# A helical minibinder for a putative lichenan-specific phosphotransferase IIA component

The binder covers a mostly helical surface of its target, the IIA component of a putative bacterial lichenan-specific phosphotransferase enzyme. Leucines, valines and a methionine form a nonpolar strip there, bordered by charged side chains and histidines.

Target sequence: MIKMTEEMEMICFQLIANSGAAKSAYLEALELAKTGQKQAAQAKLDEAEECFVLAHQVHSELIQKEASGQQTPVSLLLMHAEDQMASVEVVQLLVRELMAVHQAK

The binder has 68 residues and lays two helices against this strip.

Starting binder sequence: DDERRRRRRRLLLFFQAFVREASDLLQFAIDFLREDGGDDEDAIENVARIVEDFINDRARAIEFALDN

Predicted structure:
């Protein structure tokens, strides 16, 4: 099967968009912290966490549709969306560790 | 059989892309720690463990998908 429903495509795009926004904000928070902009860094980190929560919520919608027996075709878009979710989870954990080390110094 | 082989190739390519991204993130984290003022060996080891754990978790997920 090479086609997805429009609804599934929208979910995949939302997952990709929220994951990308979270990753970008996490990395920007580190740059702000490195240049001594502590308040801006914390604000950007809070923004990243909000985007991360949204990405997880969208991912839960995808899981619920698969659990309900709705067909989810294997496609490059779906594989990319899953890969982006995994990637943002790595970024979130790394940035939290790096921020903790930076702030302790 | 041909479809299974094409699906296997796509899954392995996605895993390879994930490993490259994780390796780039690890290098970024190590560089950040070294610029942040030192050779904090414990911090470097912690970030390496985070990346290794995610690569292993992703490998398990890919192996499961290849078996099904």
């Amino acid at each position: 099967m090479i086609k997805m429903t429009e609804e599934m495509e929208m979910i995949c795009f939302q997952l990709i968009a929220n994951s990308g926004a979270a990753k970008s904000a996490y990395l920007e928070a580190l740059e702000l912290a490195k240049t001594g902009q502590k308040q801006a860094a914390q604000a950007k980190l809070d923004e990243a966490e909000e985007c991360f929560v949204l990405a997880h919520q969208v991912h839960s919608e995808l899981i619920q549709k698969e659990a309900s027996g709705q067909q989810t075709p294997v496609s490059l878009l779906l594989m990319h969306a899953e890969d982006q979710m995994a990637s943002v989870e790595v970024v979130q954990l790394l940035v939290r560790e790096l921020m903790a080390v930076h702030q302790a110094k | 059989d041909d479809e299974r082989r094409r699906r296997r190739r796509r899954l392995l390519l996605f895993f390879q892309a994930f490993v490259r991204e994780a390796s780039d993130l690890l290098q970024f984290a190590i560089d950040f720690l070294r610029e942040d003022g030192g050779d904090d060996e414990d911090a470097i080891e912690n970030v390496a463990r985070i990346v290794e754990d995610f690569i292993n978790d992703r490998a398990r997920a890919i192996e499961f998908a290849l078996d099904n």

All structures and effects described here are predictions, and none rests on a binding measurement. Each step mutates the parent sequence, meaning the best binder so far, and is judged against it.

## 1. p.Leu33Met and p.Asp40Leu

The calculation disfavors p.Leu33Met with p.Asp40Leu. On the binder's first helix, Leu33 reaches target Leu98 and Val101, whereas methionine keeps only Leu98. In the loop, Leu40 finds no lasting partner. Thinner coverage of Val101 may be the cost, though neither mutation is isolated.

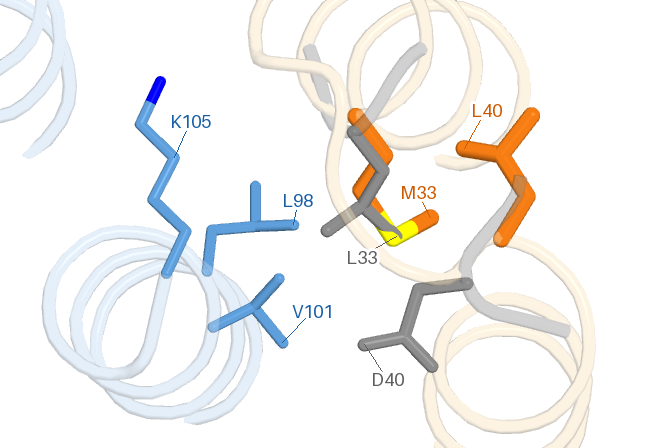
Close-up of p.Leu33Met and p.Asp40Leu with target Leu98, Val101 and Lys105; old side chains are gray, new ones orange and target residues blue. Only one of the repeated predictions is pictured each time, with dashes for its possible hydrogen bonds; the text counts only contacts that most of the models share.

## 2. p.Asn46Ser and p.Val47Tyr

Together, p.Asn46Ser and p.Val47Tyr on the second helix are strongly disfavored. The shorter serine loses the hydrogen bond to target Glu97. Tyrosine adds target Leu98 to valine's contacts, but binder Ile50 and Val51 both lose target Leu94, suggesting that the large ring disrupts its neighbors' packing.

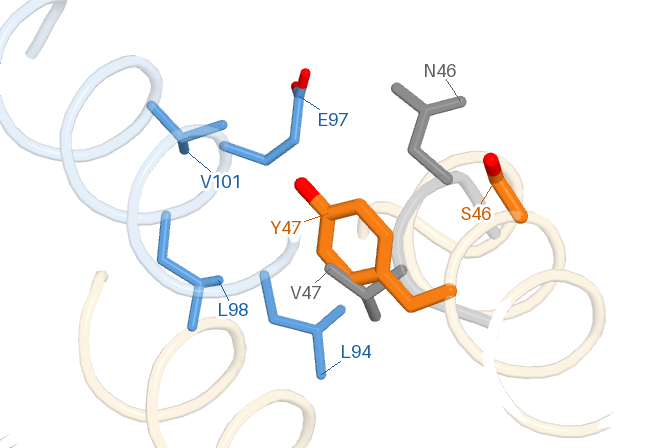
The mutations p.Val47Tyr and p.Asn46Ser beside target Leu94, Glu97, Leu98 and Val101.

## 3. p.Phe32Tyr and p.Val47Ala

The pair p.Phe32Tyr and p.Val47Ala is disfavored. Tyrosine, on the first helix, gains a hydrogen bond to the backbone of target Leu30 but gives up His102. Alanine only grazes target Leu94, where valine meets both Leu94 and Glu97. The new bond apparently cannot repay the lost packing.

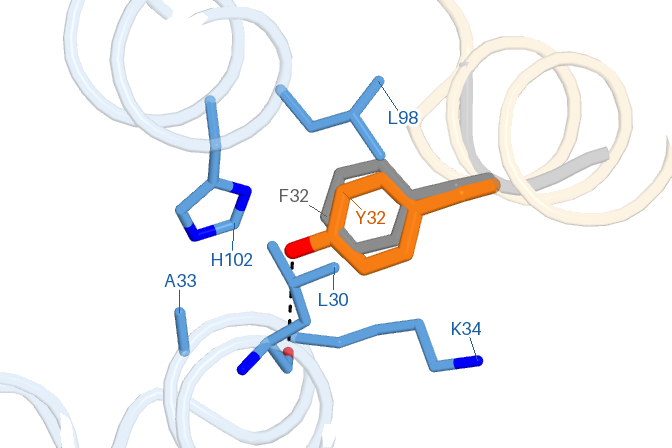
View of p.Phe32Tyr among target Leu30, Lys34, Leu98 and His102.

## 4. p.Phe14Trp and p.Gly37Glu

With p.Phe14Trp and p.Gly37Glu, the design is disfavored. The larger ring on the first helix keeps target Met79 but trades Leu76 for His80. In the loop, Glu37 reaches target Val101, while neighboring binder Asp36 loses its packing against target His102. Either rearrangement could be responsible.

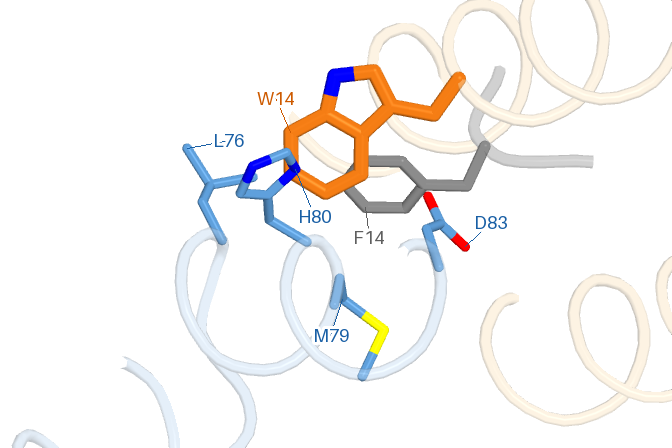
The site of p.Phe14Trp, with target Leu76, Met79, His80 and Asp83.

## 5. p.Asn46Met and p.Ile50Arg

The calculation strongly disfavors p.Asn46Met with p.Ile50Arg. Methionine still touches target Glu97, but without asparagine's hydrogen bond. Isoleucine spans target Leu93, Leu94 and Glu97, while arginine retains only Leu93 and forms no salt bridge. A charged group probably suits this leucine patch poorly.

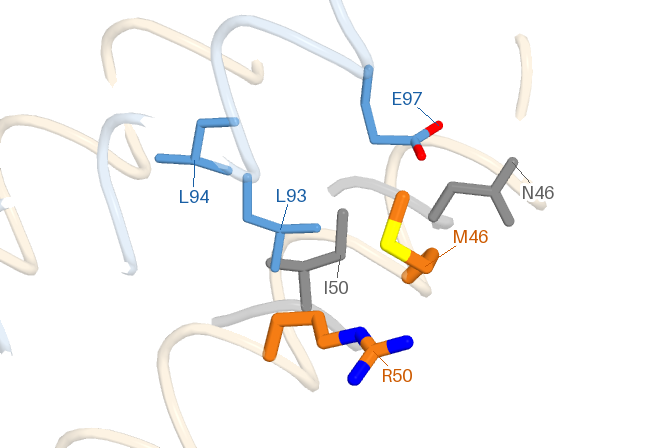
Target Leu93, Leu94 and Glu97 around p.Ile50Arg and p.Asn46Met.

## 6. p.Glu21Arg and p.Leu33Phe

Combining p.Glu21Arg and p.Leu33Phe is strongly disfavored. The binder cannot be placed reliably, so its new contacts are unknown. In the parent sequence, Glu21 on the first helix forms a salt bridge with target Lys23 and a hydrogen bond to Ser87. Arginine might repel that lysine, and phenylalanine might crowd target Leu98 and Val101.

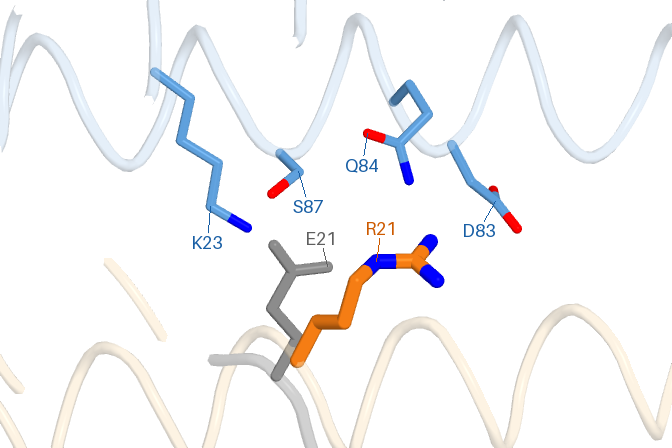
Close-up of p.Glu21Arg with target Lys23, Asp83, Gln84 and Ser87.

## 7. p.Glu21Lys and p.Ala43Ile

The mutations p.Glu21Lys and p.Ala43Ile are jointly disfavored. Lysine leaves target Lys23 and Ser87 to pair with Asp83. On the second helix, Ile43 settles against target Val101, but binder Val47 loses target Leu94. Both charge reversals at position 21 thus accompany setbacks, suggesting a preference for the acid.

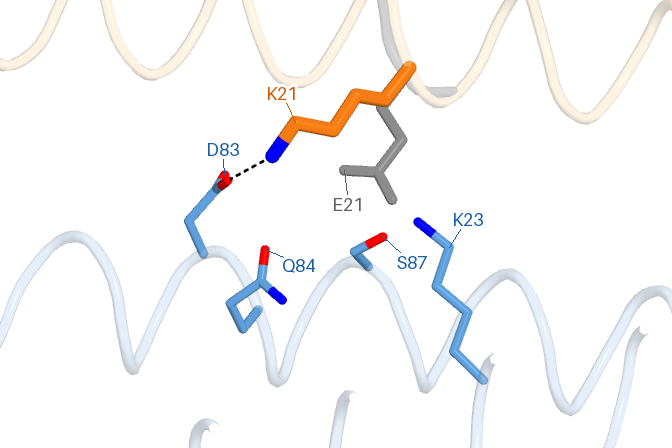
View of p.Glu21Lys with target Lys23, Asp83, Gln84 and Ser87.

## 8. p.Val51Trp and p.Phe54Val

The calculation disfavors p.Val51Trp with p.Phe54Val, both on the second helix. Despite its size, tryptophan loses target Leu94 and gains no stable contact. Val54 keeps target Val90 but falls short of Glu89 and Leu93. Reduced packing at either position could explain the result.

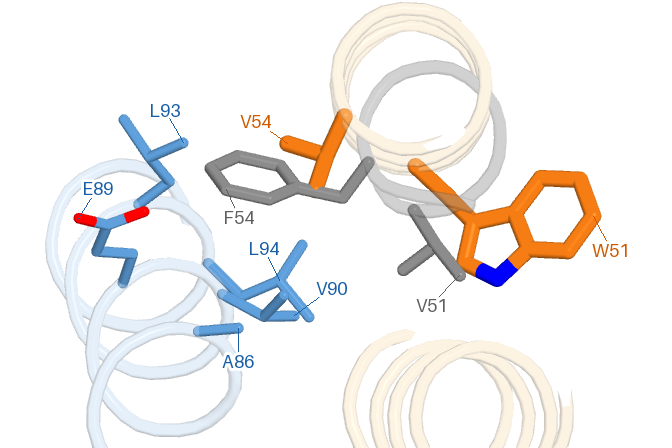
The mutations p.Phe54Val and p.Val51Trp beside target Glu89, Val90, Leu93 and Leu94.

## 9. p.Phe32Leu and p.Arg58Tyr

A design carrying p.Phe32Leu and p.Arg58Tyr is strongly disfavored, and yields no trustworthy model of the complex. Binder Phe32 normally spans target Leu30, Lys34, Leu98 and His102, a site that leucine may underfill. Binder Arg58 only skims target Asp83, but removing its charge could also matter.

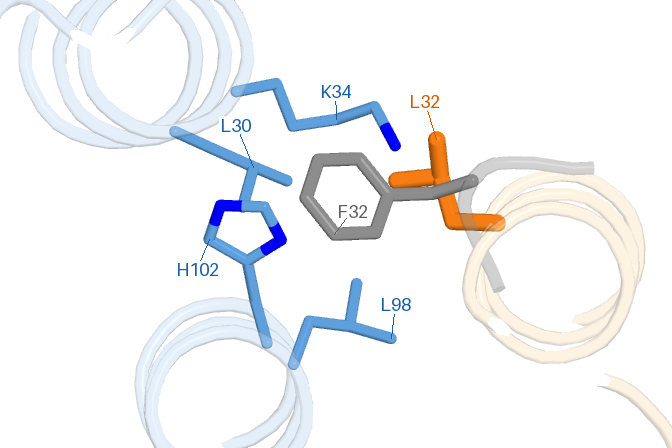
The site of p.Phe32Leu, with target Leu30, Lys34, Leu98 and His102.

## 10. p.Asp40Asn and p.Phe54Lys

The pair p.Asp40Asn and p.Phe54Lys is favored, and both enter the parent sequence. Loop position 40 stays marginal to target Val101. Lysine gives up target Leu93, keeps Val90 and forms a salt bridge with Glu89. Its hydrocarbon stem and charged tip plausibly suit this boundary between nonpolar and acidic surface.

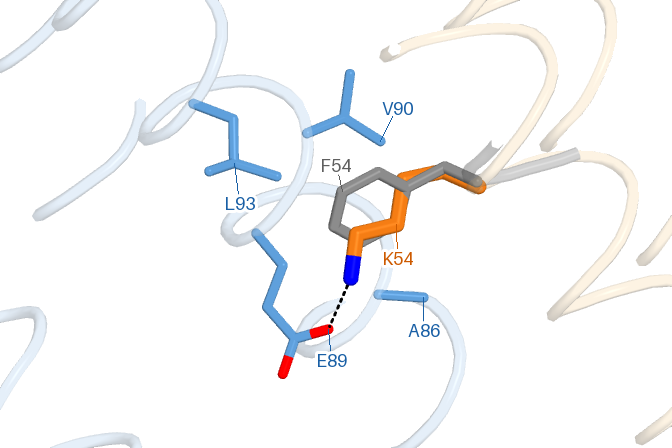
Target Ala86, Glu89, Val90 and Leu93 around p.Phe54Lys.

## 11. p.Val47Ile and p.Lys54Phe

Together, p.Val47Ile and p.Lys54Phe are strongly disfavored. Isoleucine keeps valine's partners, target Leu94 and Glu97. Phenylalanine regains target Leu93 but cannot pair with the charge of Glu89. This supports lysine over an aromatic ring here, although extra bulk at position 47 may contribute.

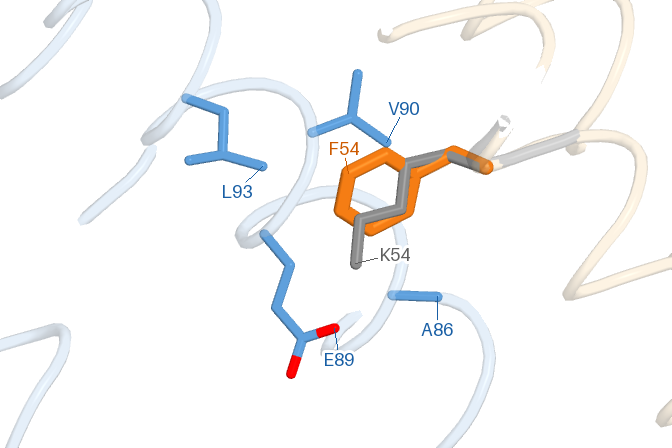
Close-up of p.Lys54Phe with target Ala86, Glu89, Val90 and Leu93.

## 12. p.Phe14Leu and p.Ile62Thr

The calculation favors p.Phe14Leu with p.Ile62Thr, and both are carried forward. Leucine loosens the ring's contacts with target Leu76, Met79 and Asp83, while position 62 on the second helix still just brushes Met79. These contacts do not explain the gain. It may be indirect: binder Arg7 now hydrogen-bonds to the backbone of target Val74, and binder Lys54 reaches target Ala86.

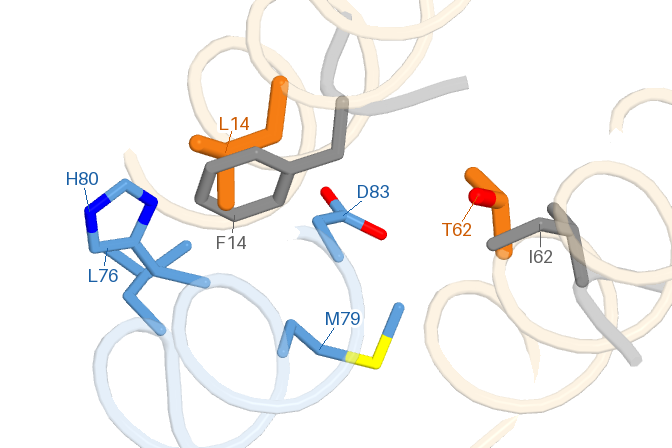
View of p.Phe14Leu and p.Ile62Thr with target Leu76, Met79, His80 and Asp83.

## 13. p.Leu33Glu and p.Lys54Ala

The combination of p.Leu33Glu and p.Lys54Ala is roughly neutral and is not kept. Glutamate exchanges nonpolar packing for a salt bridge with target Lys105, while alanine loses the bridge to Glu89. Binder Leu25 and Phe28 gain contacts as Phe32, Ile50 and Val51 lose some, so the effects may cancel.

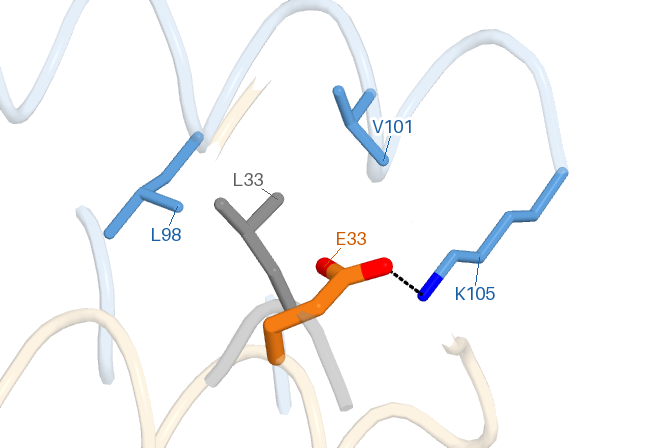
The site of p.Leu33Glu, with target Leu98, Val101 and Lys105.

## 14. p.Arg10Gly and p.Asp36Glu

With p.Arg10Gly and p.Asp36Glu on the first helix, the design is favored and becomes the parent sequence. Glutamate keeps the hydrogen bond to target His102, trades contact with Lys105 for Val101, and forms a salt bridge with Lys34, probably thanks to its extra methylene. Glycine largely releases target Leu76, while binder Leu14 closes onto target Met79 and His80. Either end of the helix may supply the benefit.

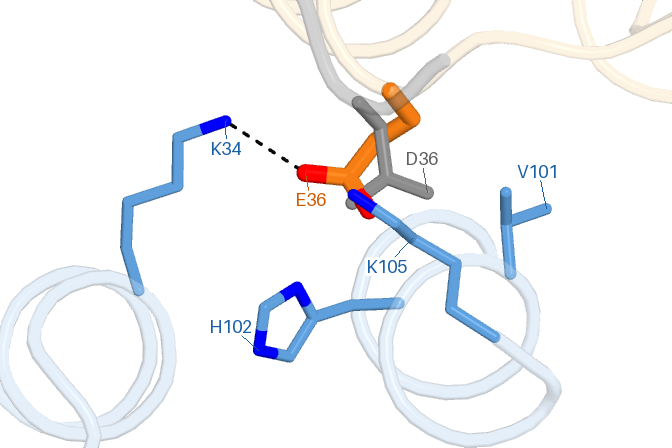
Target Lys34, Val101, His102 and Lys105 around p.Asp36Glu.

## 15. p.Leu33Phe and p.Glu36His

The calculation strongly disfavors p.Leu33Phe with p.Glu36His and finds no dependable binding arrangement. Histidine lacks the negative charge that pairs with target Lys34. Binder Phe33 also accompanies the uncertain placement in step 6, which casts suspicion on its bulk without isolating it.

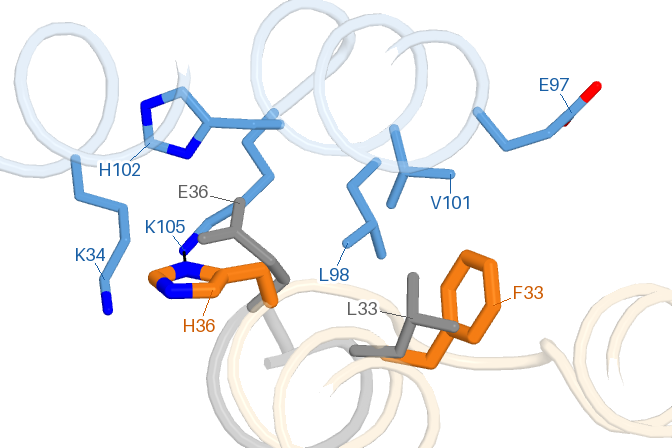
The mutations p.Glu36His and p.Leu33Phe beside target Lys34, Leu98, Val101 and His102.

## 16. p.Asn40Phe and p.Lys54Ala

Introducing p.Asn40Phe and p.Lys54Ala makes little difference, so the parent sequence stands. Alanine loses target Ala86 and Glu89 and scarcely reaches Val90, while the loop phenylalanine rests against target Val101. Either this new packing compensates, or avoiding a ring at position 54 matters more than the salt bridge itself.

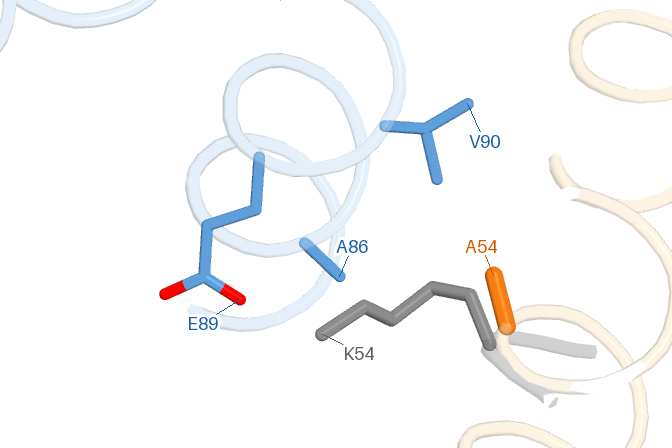
Close-up of p.Lys54Ala with target Ala86, Glu89 and Val90.

## 17. p.Phe28Leu and p.Glu36Leu

The pair p.Phe28Leu and p.Glu36Leu is neither favored nor disfavored, and is set aside. On the first helix, Leu28 has only a light hold on target Leu30. Binder Leu36 still covers target Val101 and His102 but forfeits glutamate's polar bonds. New contacts from binder Glu3 and Arg7 to target Met1 and Ile2, respectively, may offset this.

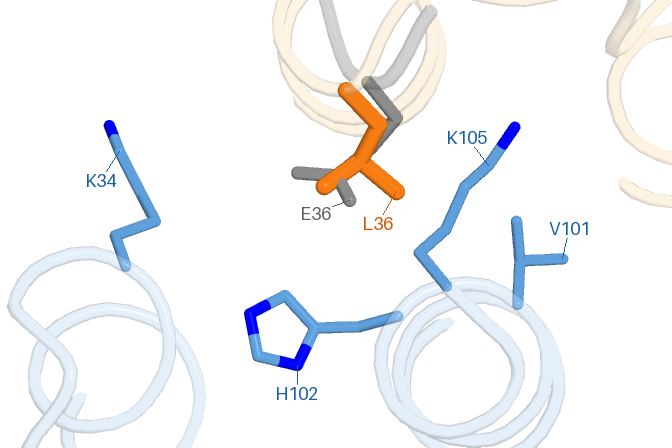
View of p.Glu36Leu with target Lys34, Val101, His102 and Lys105.

## 18. p.Ala61Ser and p.Phe64Tyr

The calculation is essentially indifferent to p.Ala61Ser with p.Phe64Tyr, and neither is retained. Both add hydroxyls late in the second helix, where position 61 only grazes target Met79 and position 64 has no regular partner. Binder Ala65 gains contact with target Met79, but the mutated sites seem peripheral.

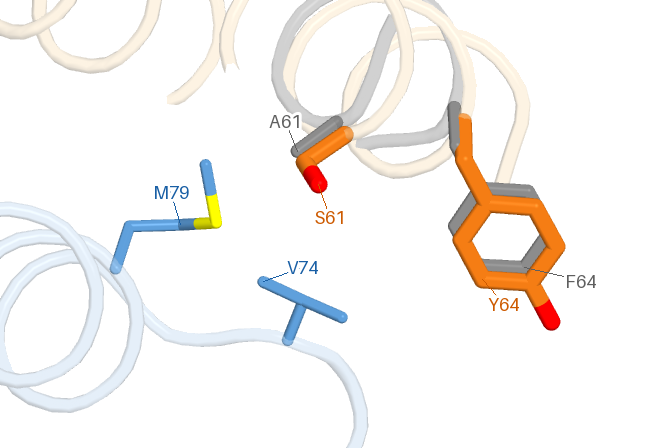
Target Val74 and Met79 shown with p.Ala61Ser and p.Phe64Tyr.

## The resulting design and the target's preferences

The best design comes from step 14 and carries p.Arg10Gly, p.Phe14Leu, p.Asp36Glu, p.Asp40Asn, p.Phe54Lys and p.Ile62Thr. It is strongly favored over the start, and its interface is predicted with confidence.

Final binder sequence: DDERRRRRRGLLLLFQAFVREASDLLQFAIDFLREEGGDNEDAIENVARIVEDKINDRARATEFALDN

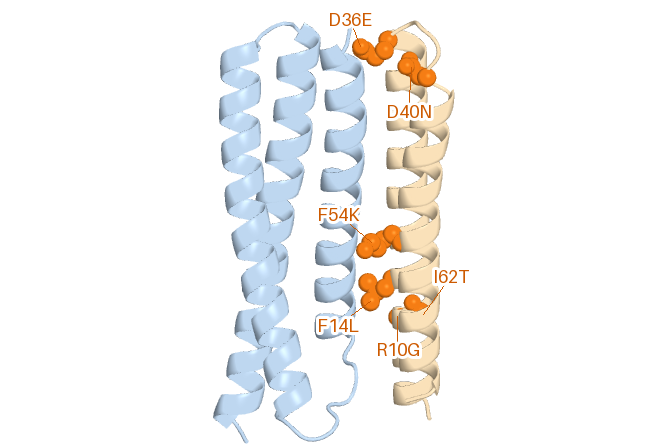
The final complex, with the target pale blue, the binder pale orange and side chains that differ from the start as orange spheres.

The predictions favor a closely fitted nonpolar center. Binder Leu25, Ala29, Leu33, Val47, Ile50 and Val51 cover the target strip from Val91 to Val101, with aromatic Phe32 between target Leu30 and His102. Binder Leu11, Leu14 and Phe18 extend the coverage over target Leu76, Met79 and Ala86.

Around this center, they favor complementary charges: binder Glu21 with target Lys23, Glu36 with target Lys34, and Lys54 with target Glu89. Binder Arg58 also pairs with target Asp83 in the final model. The bridges from positions 36 and 54 appear expendable when other contacts form.

Because the mutations come in pairs, individual preferences remain inferences. With that caution, the predictions argue against positive charge at binder positions 21 and 50, aromatic rings at 33, 47, 51 and 54, tryptophan at 14, and replacing Phe32 or Asn46.